# Nanobody Recognition of a Bacterial Acylphosphatase

The target is a bacterial acylphosphatase: MQDGPRTSLQARIQGRVQGVGFRFFVLREARGLGLTGTVANRPDGSVEVKAAGGREALEELLGRLRRGPTLSRVDHVEVQWDIPLPDMSEFTIEF

The starting nanobody, numbered sequentially along its chain, is: QVQLQESGGGLVQPGGSLRLSCAASGTIVSSSSMGWYRQAPGKERELVASIFSDGDIYYAESVEGRFTISRDNVKNTLYLQMNSLKPEDTAMYYCRDHLSGSWGQGTQVTVSS

Predicted starting complex, target first:
Amino acid sequence: MQDGPRTSLQARIQGRVQGVGFRFFVLREARGLGLTGTVANRPDGSVEVKAAGGREALEELLGRLRRGPTLSRVDHVEVQWDIPLPDMSEFTIEF
Amino acid sequence: QVQLQESGGGLVQPGGSLRLSCAASGTIVSSSSMGWYRQAPGKERELVASIFSDGDIYYAESVEGRFTISRDNVKNTLYLQMNSLKPEDTAMYYCRDHLSGSWGQGTQVTVSS
Repeated sequence: MQDGPRTSLQARIQGRVQGVGFRFFVLREARGLGLTGTVANRPDGSVEVKAAGGREALEELLGRLRRGPTLSRVDHVEVQWDIPLPDMSEFTIEF
Repeated sequence: QVQLQESGGGLVQPGGSLRLSCAASGTIVSSSSMGWYRQAPGKERELVASIFSDGDIYYAESVEGRFTISRDNVKNTLYLQMNSLKPEDTAMYYCRDHLSGSWGQGTQVTVSS
């Protein structure tokens, strides 16, 4: 298991990121990295990712978010570290 | 290059108030993801309050209702208003810019009778 101290982030991704498969991209990438958390569309057109796990895996997720899936255009990724998240056993999409 | 300087700490009695300031350069506070952390002796640094670029705010449960985070666009400064202070609030307080990862040097808050 990837175990350094468990930590968390919240990311908000702005750009052409809704309606382009972004949430499913995040779900796949986060699960592949062993992370737990959620991804959701925000009303302002951004996508919000809340993720918990090892620091290295979270940094890798951030890099993948900045790239995004093929049909997306990622203009900006805002990050906040260390906001506590509820314990979760998996990564899911929130509708 | 982001530089952050905290001020406003000091010695205060329980129930008292302090306002911490974090003057920033190299970033625009009013549009940044920023937060206040604290570290008590023998403990890990912990997030106390943070503010997203759009103004959404998080407070740690231990300070909610007593502390208020805010920003001043003219002075490019982040604030933490701390009311109803308790001995448990004694710590070194740091501001942080989440994008750059920069920290200030900290300001000491001591709450004792």

All structures are predicted, and each effect comes from comparing modelled interfaces rather than from measurement.

## The CDRs along the target's E78–W81 strand

The first trial, F52Q/H98S, is predicted to be severely damaging, and no reliable pose emerges. In the starting baseline, F52 of CDR2 rests against target Q10, R12, Q80 and I83, while H98 of CDR3 packs and hydrogen-bonds with target Q80 and W81. Both rings are removed together, so their contributions cannot be separated.

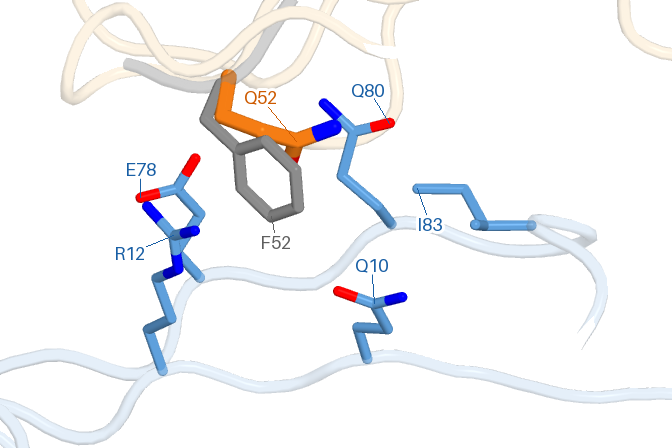
F52Q laid onto the baseline pose near target Q10, R12 and Q80, with the old side chain gray, the new one orange and target residues blue. Throughout, dashed lines are the polar contacts of just the one model drawn; the text follows the consensus of the predictions, so the two can differ.

The calculation strongly disfavors S33K in CDR1, leaving the pose uncertain. The serine lies against target E78 and Q80 and hydrogen-bonds to both. Lysine would complement the glutamate's charge but is probably too long for this space.

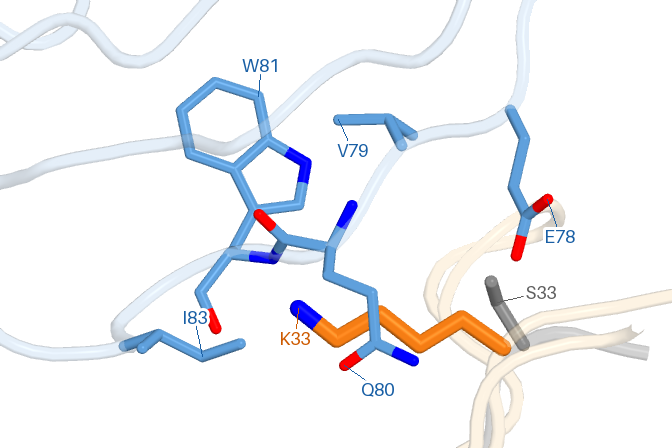
S33K superimposed on the baseline pose beside target E78 and Q80.

H98Q is predicted to be advantageous and becomes the baseline. Glutamine keeps the hydrogen bond and packing with target Q80, though the W81 contacts lapse in this model. The pose shifts, bringing binder L99 against target V79. A flexible amide may accommodate Q80 more easily than a rigid ring.

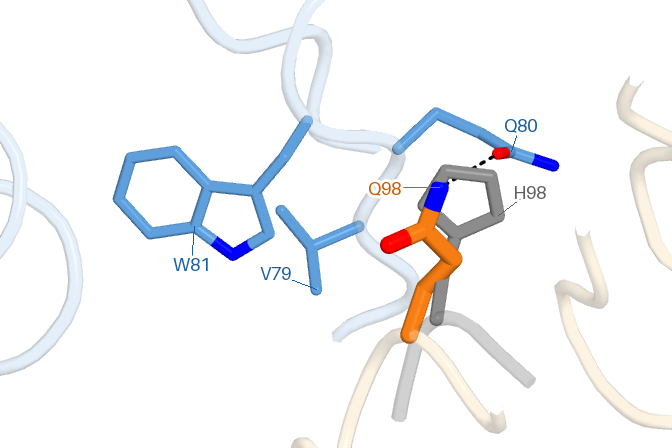
H98Q with target V79, Q80 and W81.

S33G/L99A is also favored, and both changes are carried forward. Glycine gives up the serine's packing on target E78 and Q80 and bonds to E78 through its backbone, while alanine in CDR3 loses the V79 contact. Less bulk may let the loops settle against the strand, but neither change is tested alone.

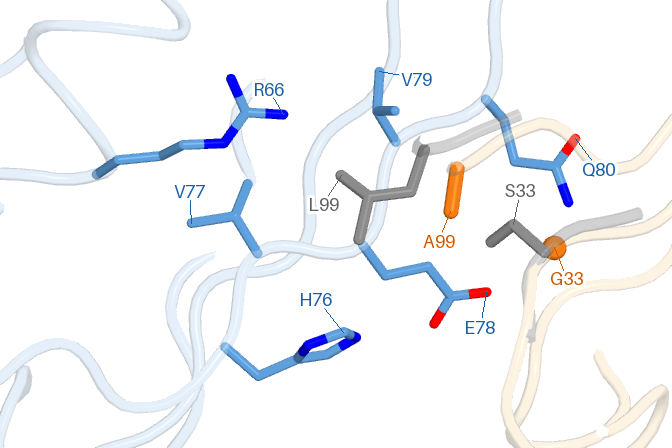
S33G/L99A with target E78, V79 and Q80.

## CDR2 and its neighbors at the strands and the D82–P84 loop

With F52Q/Y58Q, the predicted effect is severely damaging and the nanobody cannot be placed reliably. Baseline F52 covers target Q10, R12, E78, Q80 and I83, and Y58, also in CDR2, lies on target I83 and P84. Polar amides are probably poor substitutes for these broad aromatic faces.

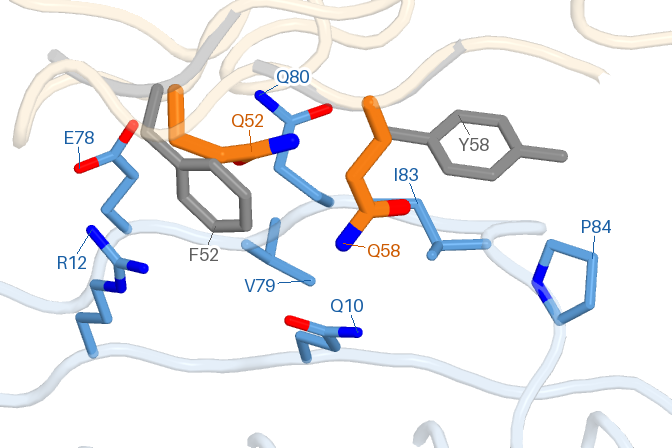
F52Q/Y58Q overlaid on the baseline pose near target R12, Q80, I83 and P84.

G33R/D56N is strongly disfavored, again without a dependable pose. It adds a long side chain where the binder backbone meets target E78, and removes the charge with which D56 of CDR2 pairs with target R12. Either could contribute.

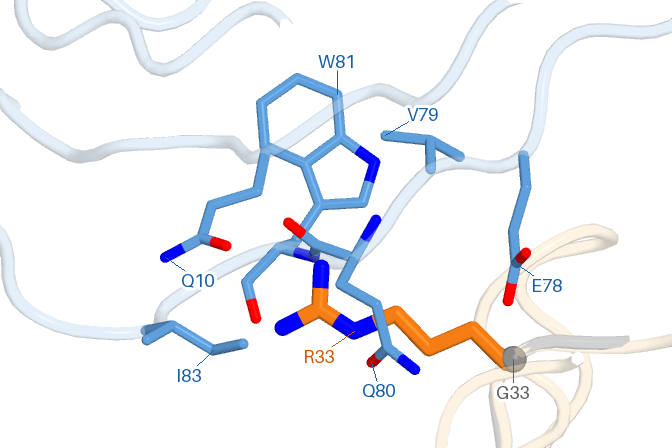
G33R placed on the baseline pose near target E78 and Q80.

S31D in CDR1 is predicted to be tolerated, and the baseline stays as it is. Serine and aspartate alike only graze target H76, so the added charge seems to fall outside the working interface.

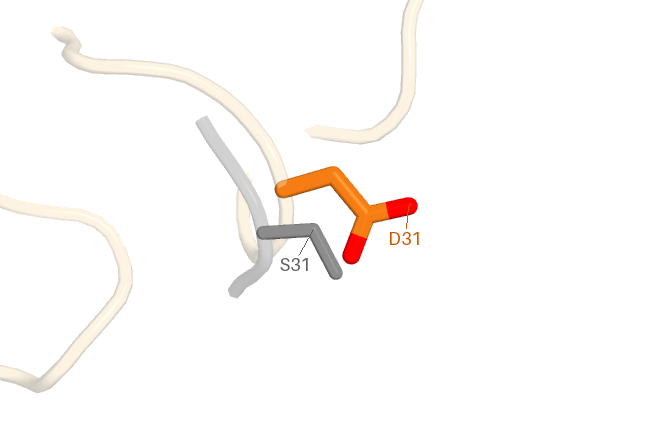
S31D, with no target residue near enough to be drawn.

The calculation weighs heavily against Y58M. Methionine still reaches target I83 but not P84. Elsewhere, binder G33 loses its bond to target E78, binder F52 leaves I83, and framework Y37 trades its hydrogen bond to target D82 for one to the W81 backbone. The flat ring, well suited to lying on proline, may steady the whole pose.

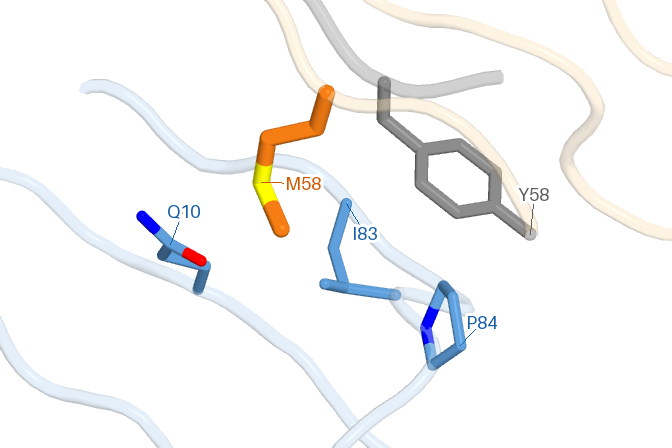
Y58M with target Q10, I83 and P84.

F52V is predicted to be highly damaging and yields no trustworthy pose. Valine is hydrophobic but short, and presumably cannot span the surface from target R12 to Q80 that phenylalanine covers.

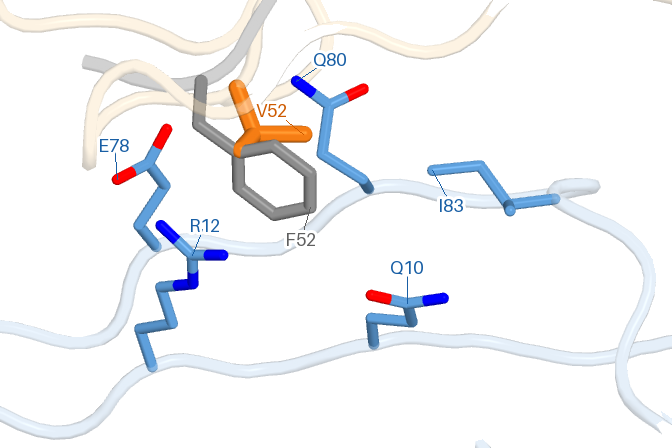
F52V set onto the baseline pose among target Q10, R12, E78, Q80 and I83.

For R96K in CDR3, the calculation shows little preference, and arginine is retained. It forms a salt bridge with target D82 but sits near the like charge of target R55. Lysine has neither interaction and only brushes target W81, so the lost attraction and relieved repulsion may cancel.

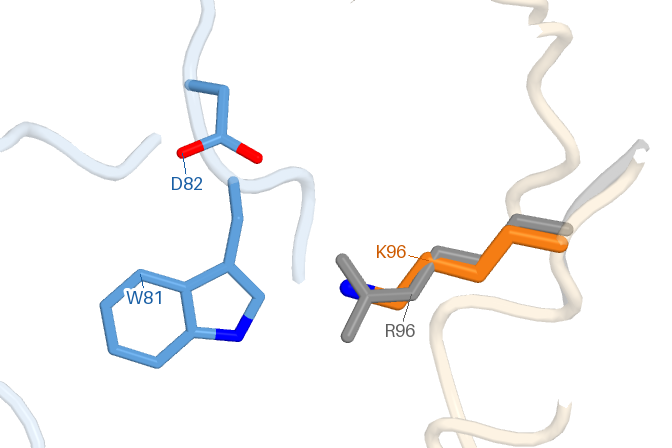
R96K with target W81 and D82.

## CDR2 and CDR1 around target R12 and E78

S53W/D54W in CDR2 is strongly disfavored, with no credible pose. S53 hydrogen-bonds to target E78 through both backbone and side chain, and D54 forms salt bridges with target R12 and R42, although it lies near target D44. The tryptophans remove the hydroxyl and the charge, and probably crowd this polar patch.

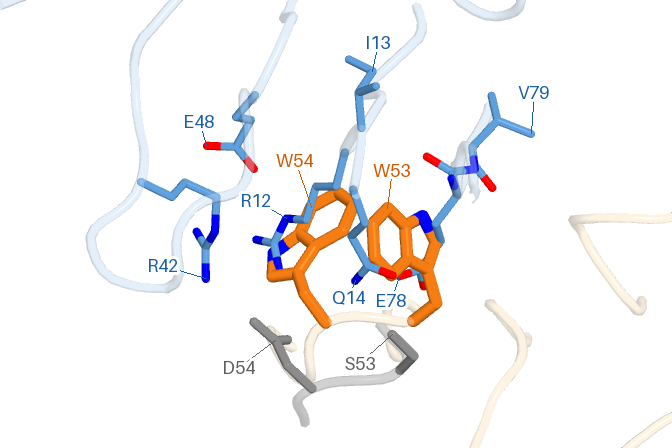
S53W/D54W laid onto the baseline pose near target R12, R42 and E78.

On its own, D56N is predicted to be damaging. Aspartate packs against target R12 and forms a salt bridge, whereas the similarly shaped asparagine hardly reaches it, which points to the charge as the useful feature. The larger loss with G33R/D56N suggests that the arginine added a penalty of its own.

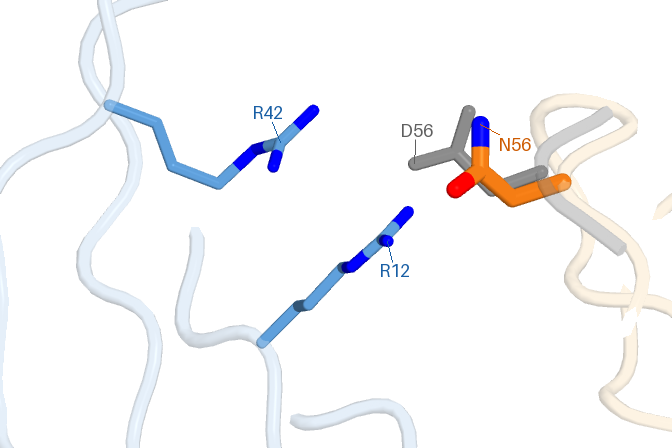
D56N with target R12 and R42.

The calculation favors F52W, which joins the baseline. Tryptophan keeps the packing on target Q10, R12, E78 and Q80 but no longer touches I83. Since it gains no new partner, the benefit may come from a broader ring covering these long side chains more fully.

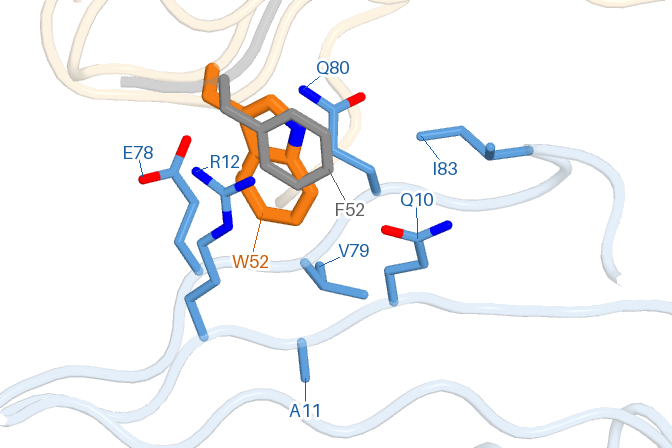
F52W with target Q10, R12, E78, Q80 and I83.

G33D is predicted to be severely damaging, and the pose becomes unreliable. Where glycine offers its backbone to target E78, aspartate introduces both bulk and a like charge. Lysine was also disfavored here, so charge repulsion is unlikely to be this position's only constraint.

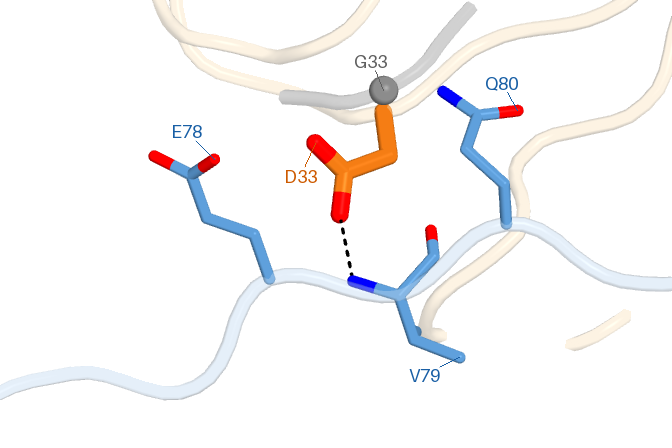
G33D superimposed on the baseline pose beside target E78, V79 and Q80.

S53N is disfavored by the calculation. Asparagine preserves the backbone and side-chain hydrogen bonds to target E78 and even adds packing against it, so the contacts do not account for the loss.

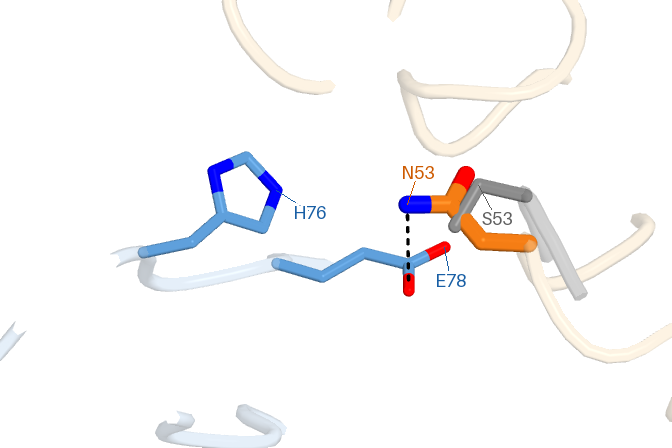
S53N with target H76 and E78.

## Binder residues on either side of target Q80 and E78

The predicted effect of S50N in CDR2 is strongly damaging. Asparagine still hydrogen-bonds to target Q80, but neighboring binder I51 loses its backbone bond to that residue. A salt bridge gained between binder D56 and target R42 does not compensate. The larger side chain may hold Q80 away from the binder backbone.

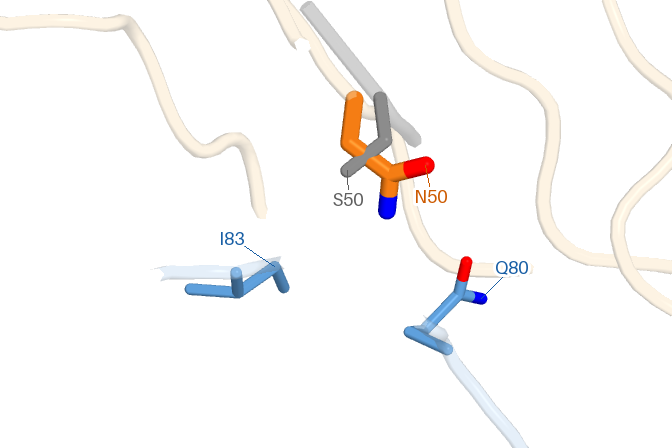
S50N with target Q80 and I83.

The double reversion W52F/Q98H is strongly disfavored. Phenylalanine regains target I83 but loses E78. Histidine makes the same contacts with target Q80 and W81 as glutamine, which in the current baseline again packs on W81 and bonds to its backbone. The contacts change little, but the result agrees with the separate gains from F52W and H98Q.

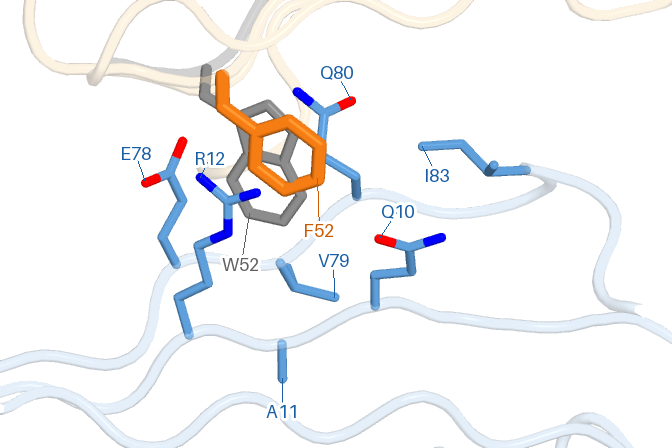
W52F with target Q10, R12, E78, Q80 and I83.

S32R/S53N is predicted to be damaging. At position 32 in CDR1, arginine, like serine, only skims target E78 and forms no salt bridge. N53 again keeps its bonds to E78 and packs against it. The loss resembles that of S53N alone, suggesting that the arginine adds little.

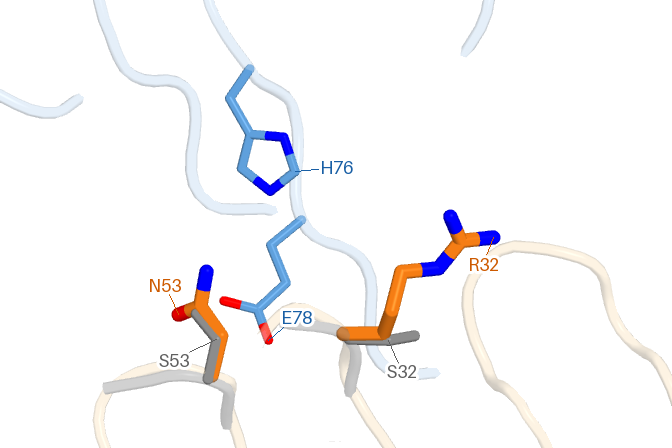
S32R/S53N with target H76 and E78.

The calculation disfavors G33L. Leucine packs on target E78 and Q80, and framework Y37 and L47 gain contacts with Q80, while binder R96 moves away from target R55. However, the hydrogen bonds from the G33 backbone to E78, the I51 backbone to Q80 and Q98 to the W81 backbone all disappear. The added bulk appears to displace the binder from its close fit along the strand.

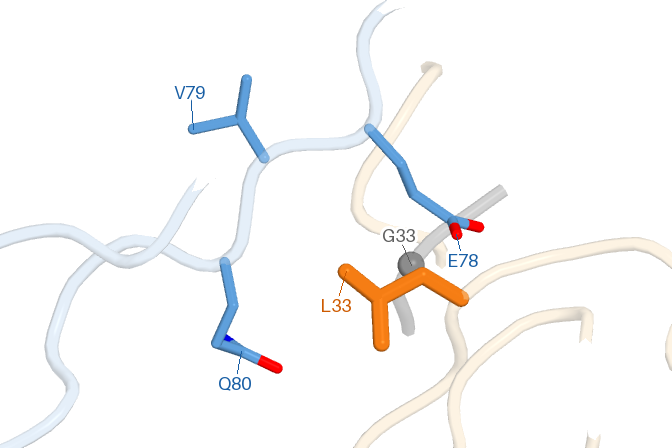
G33L with target E78, V79 and Q80.

## What the target asks of a binder

The best design combines S33G, F52W, H98Q and L99A. It has a confidently modelled interface and is strongly favored over the starting nanobody.

Its sequence is: QVQLQESGGGLVQPGGSLRLSCAASGTIVSSSGMGWYRQAPGKERELVASIWSDGDIYYAESVEGRFTISRDNVKNTLYLQMNSLKPEDTAMYYCRDQASGSWGQGTQVTVSS

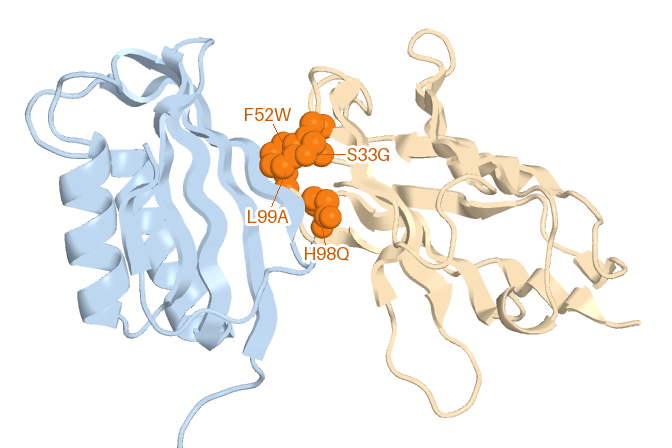
The final complex, with the target pale blue, the binder pale orange and side chains that differ from the start as orange spheres.

The predictions favor a close, hydrogen-bonded fit along the target's E78–W81 strand. Small residues suit this approach: glycine at binder position 33, accompanied by alanine at 99, and serine at 50 and 53. These go with backbone bonds from G33 and S53 to target E78 and from I51 to target Q80. Glutamine is preferred to histidine at binder position 98, facing target Q80 and W81.

Aromatic and acidic residues complete the interface. Position 52 favors a large ring, tryptophan above phenylalanine, across target Q10, R12, E78 and Q80, and position 58 favors tyrosine over target I83 and P84. Binder D56 and D54 pair with target R12, although only D56 is tested alone. Framework Y37 and L47 meet the target loop at D82 and I83 but are never varied. Positions 31 and 96 tolerate the changes tried.

The calculations argue against bulky or charged side chains at 33, asparagine in place of serine at 50 or 53, loss of the ring at 52 or 58, and neutralization of D56. Extra packing is not favored when it costs the backbone hydrogen bonds along the strand.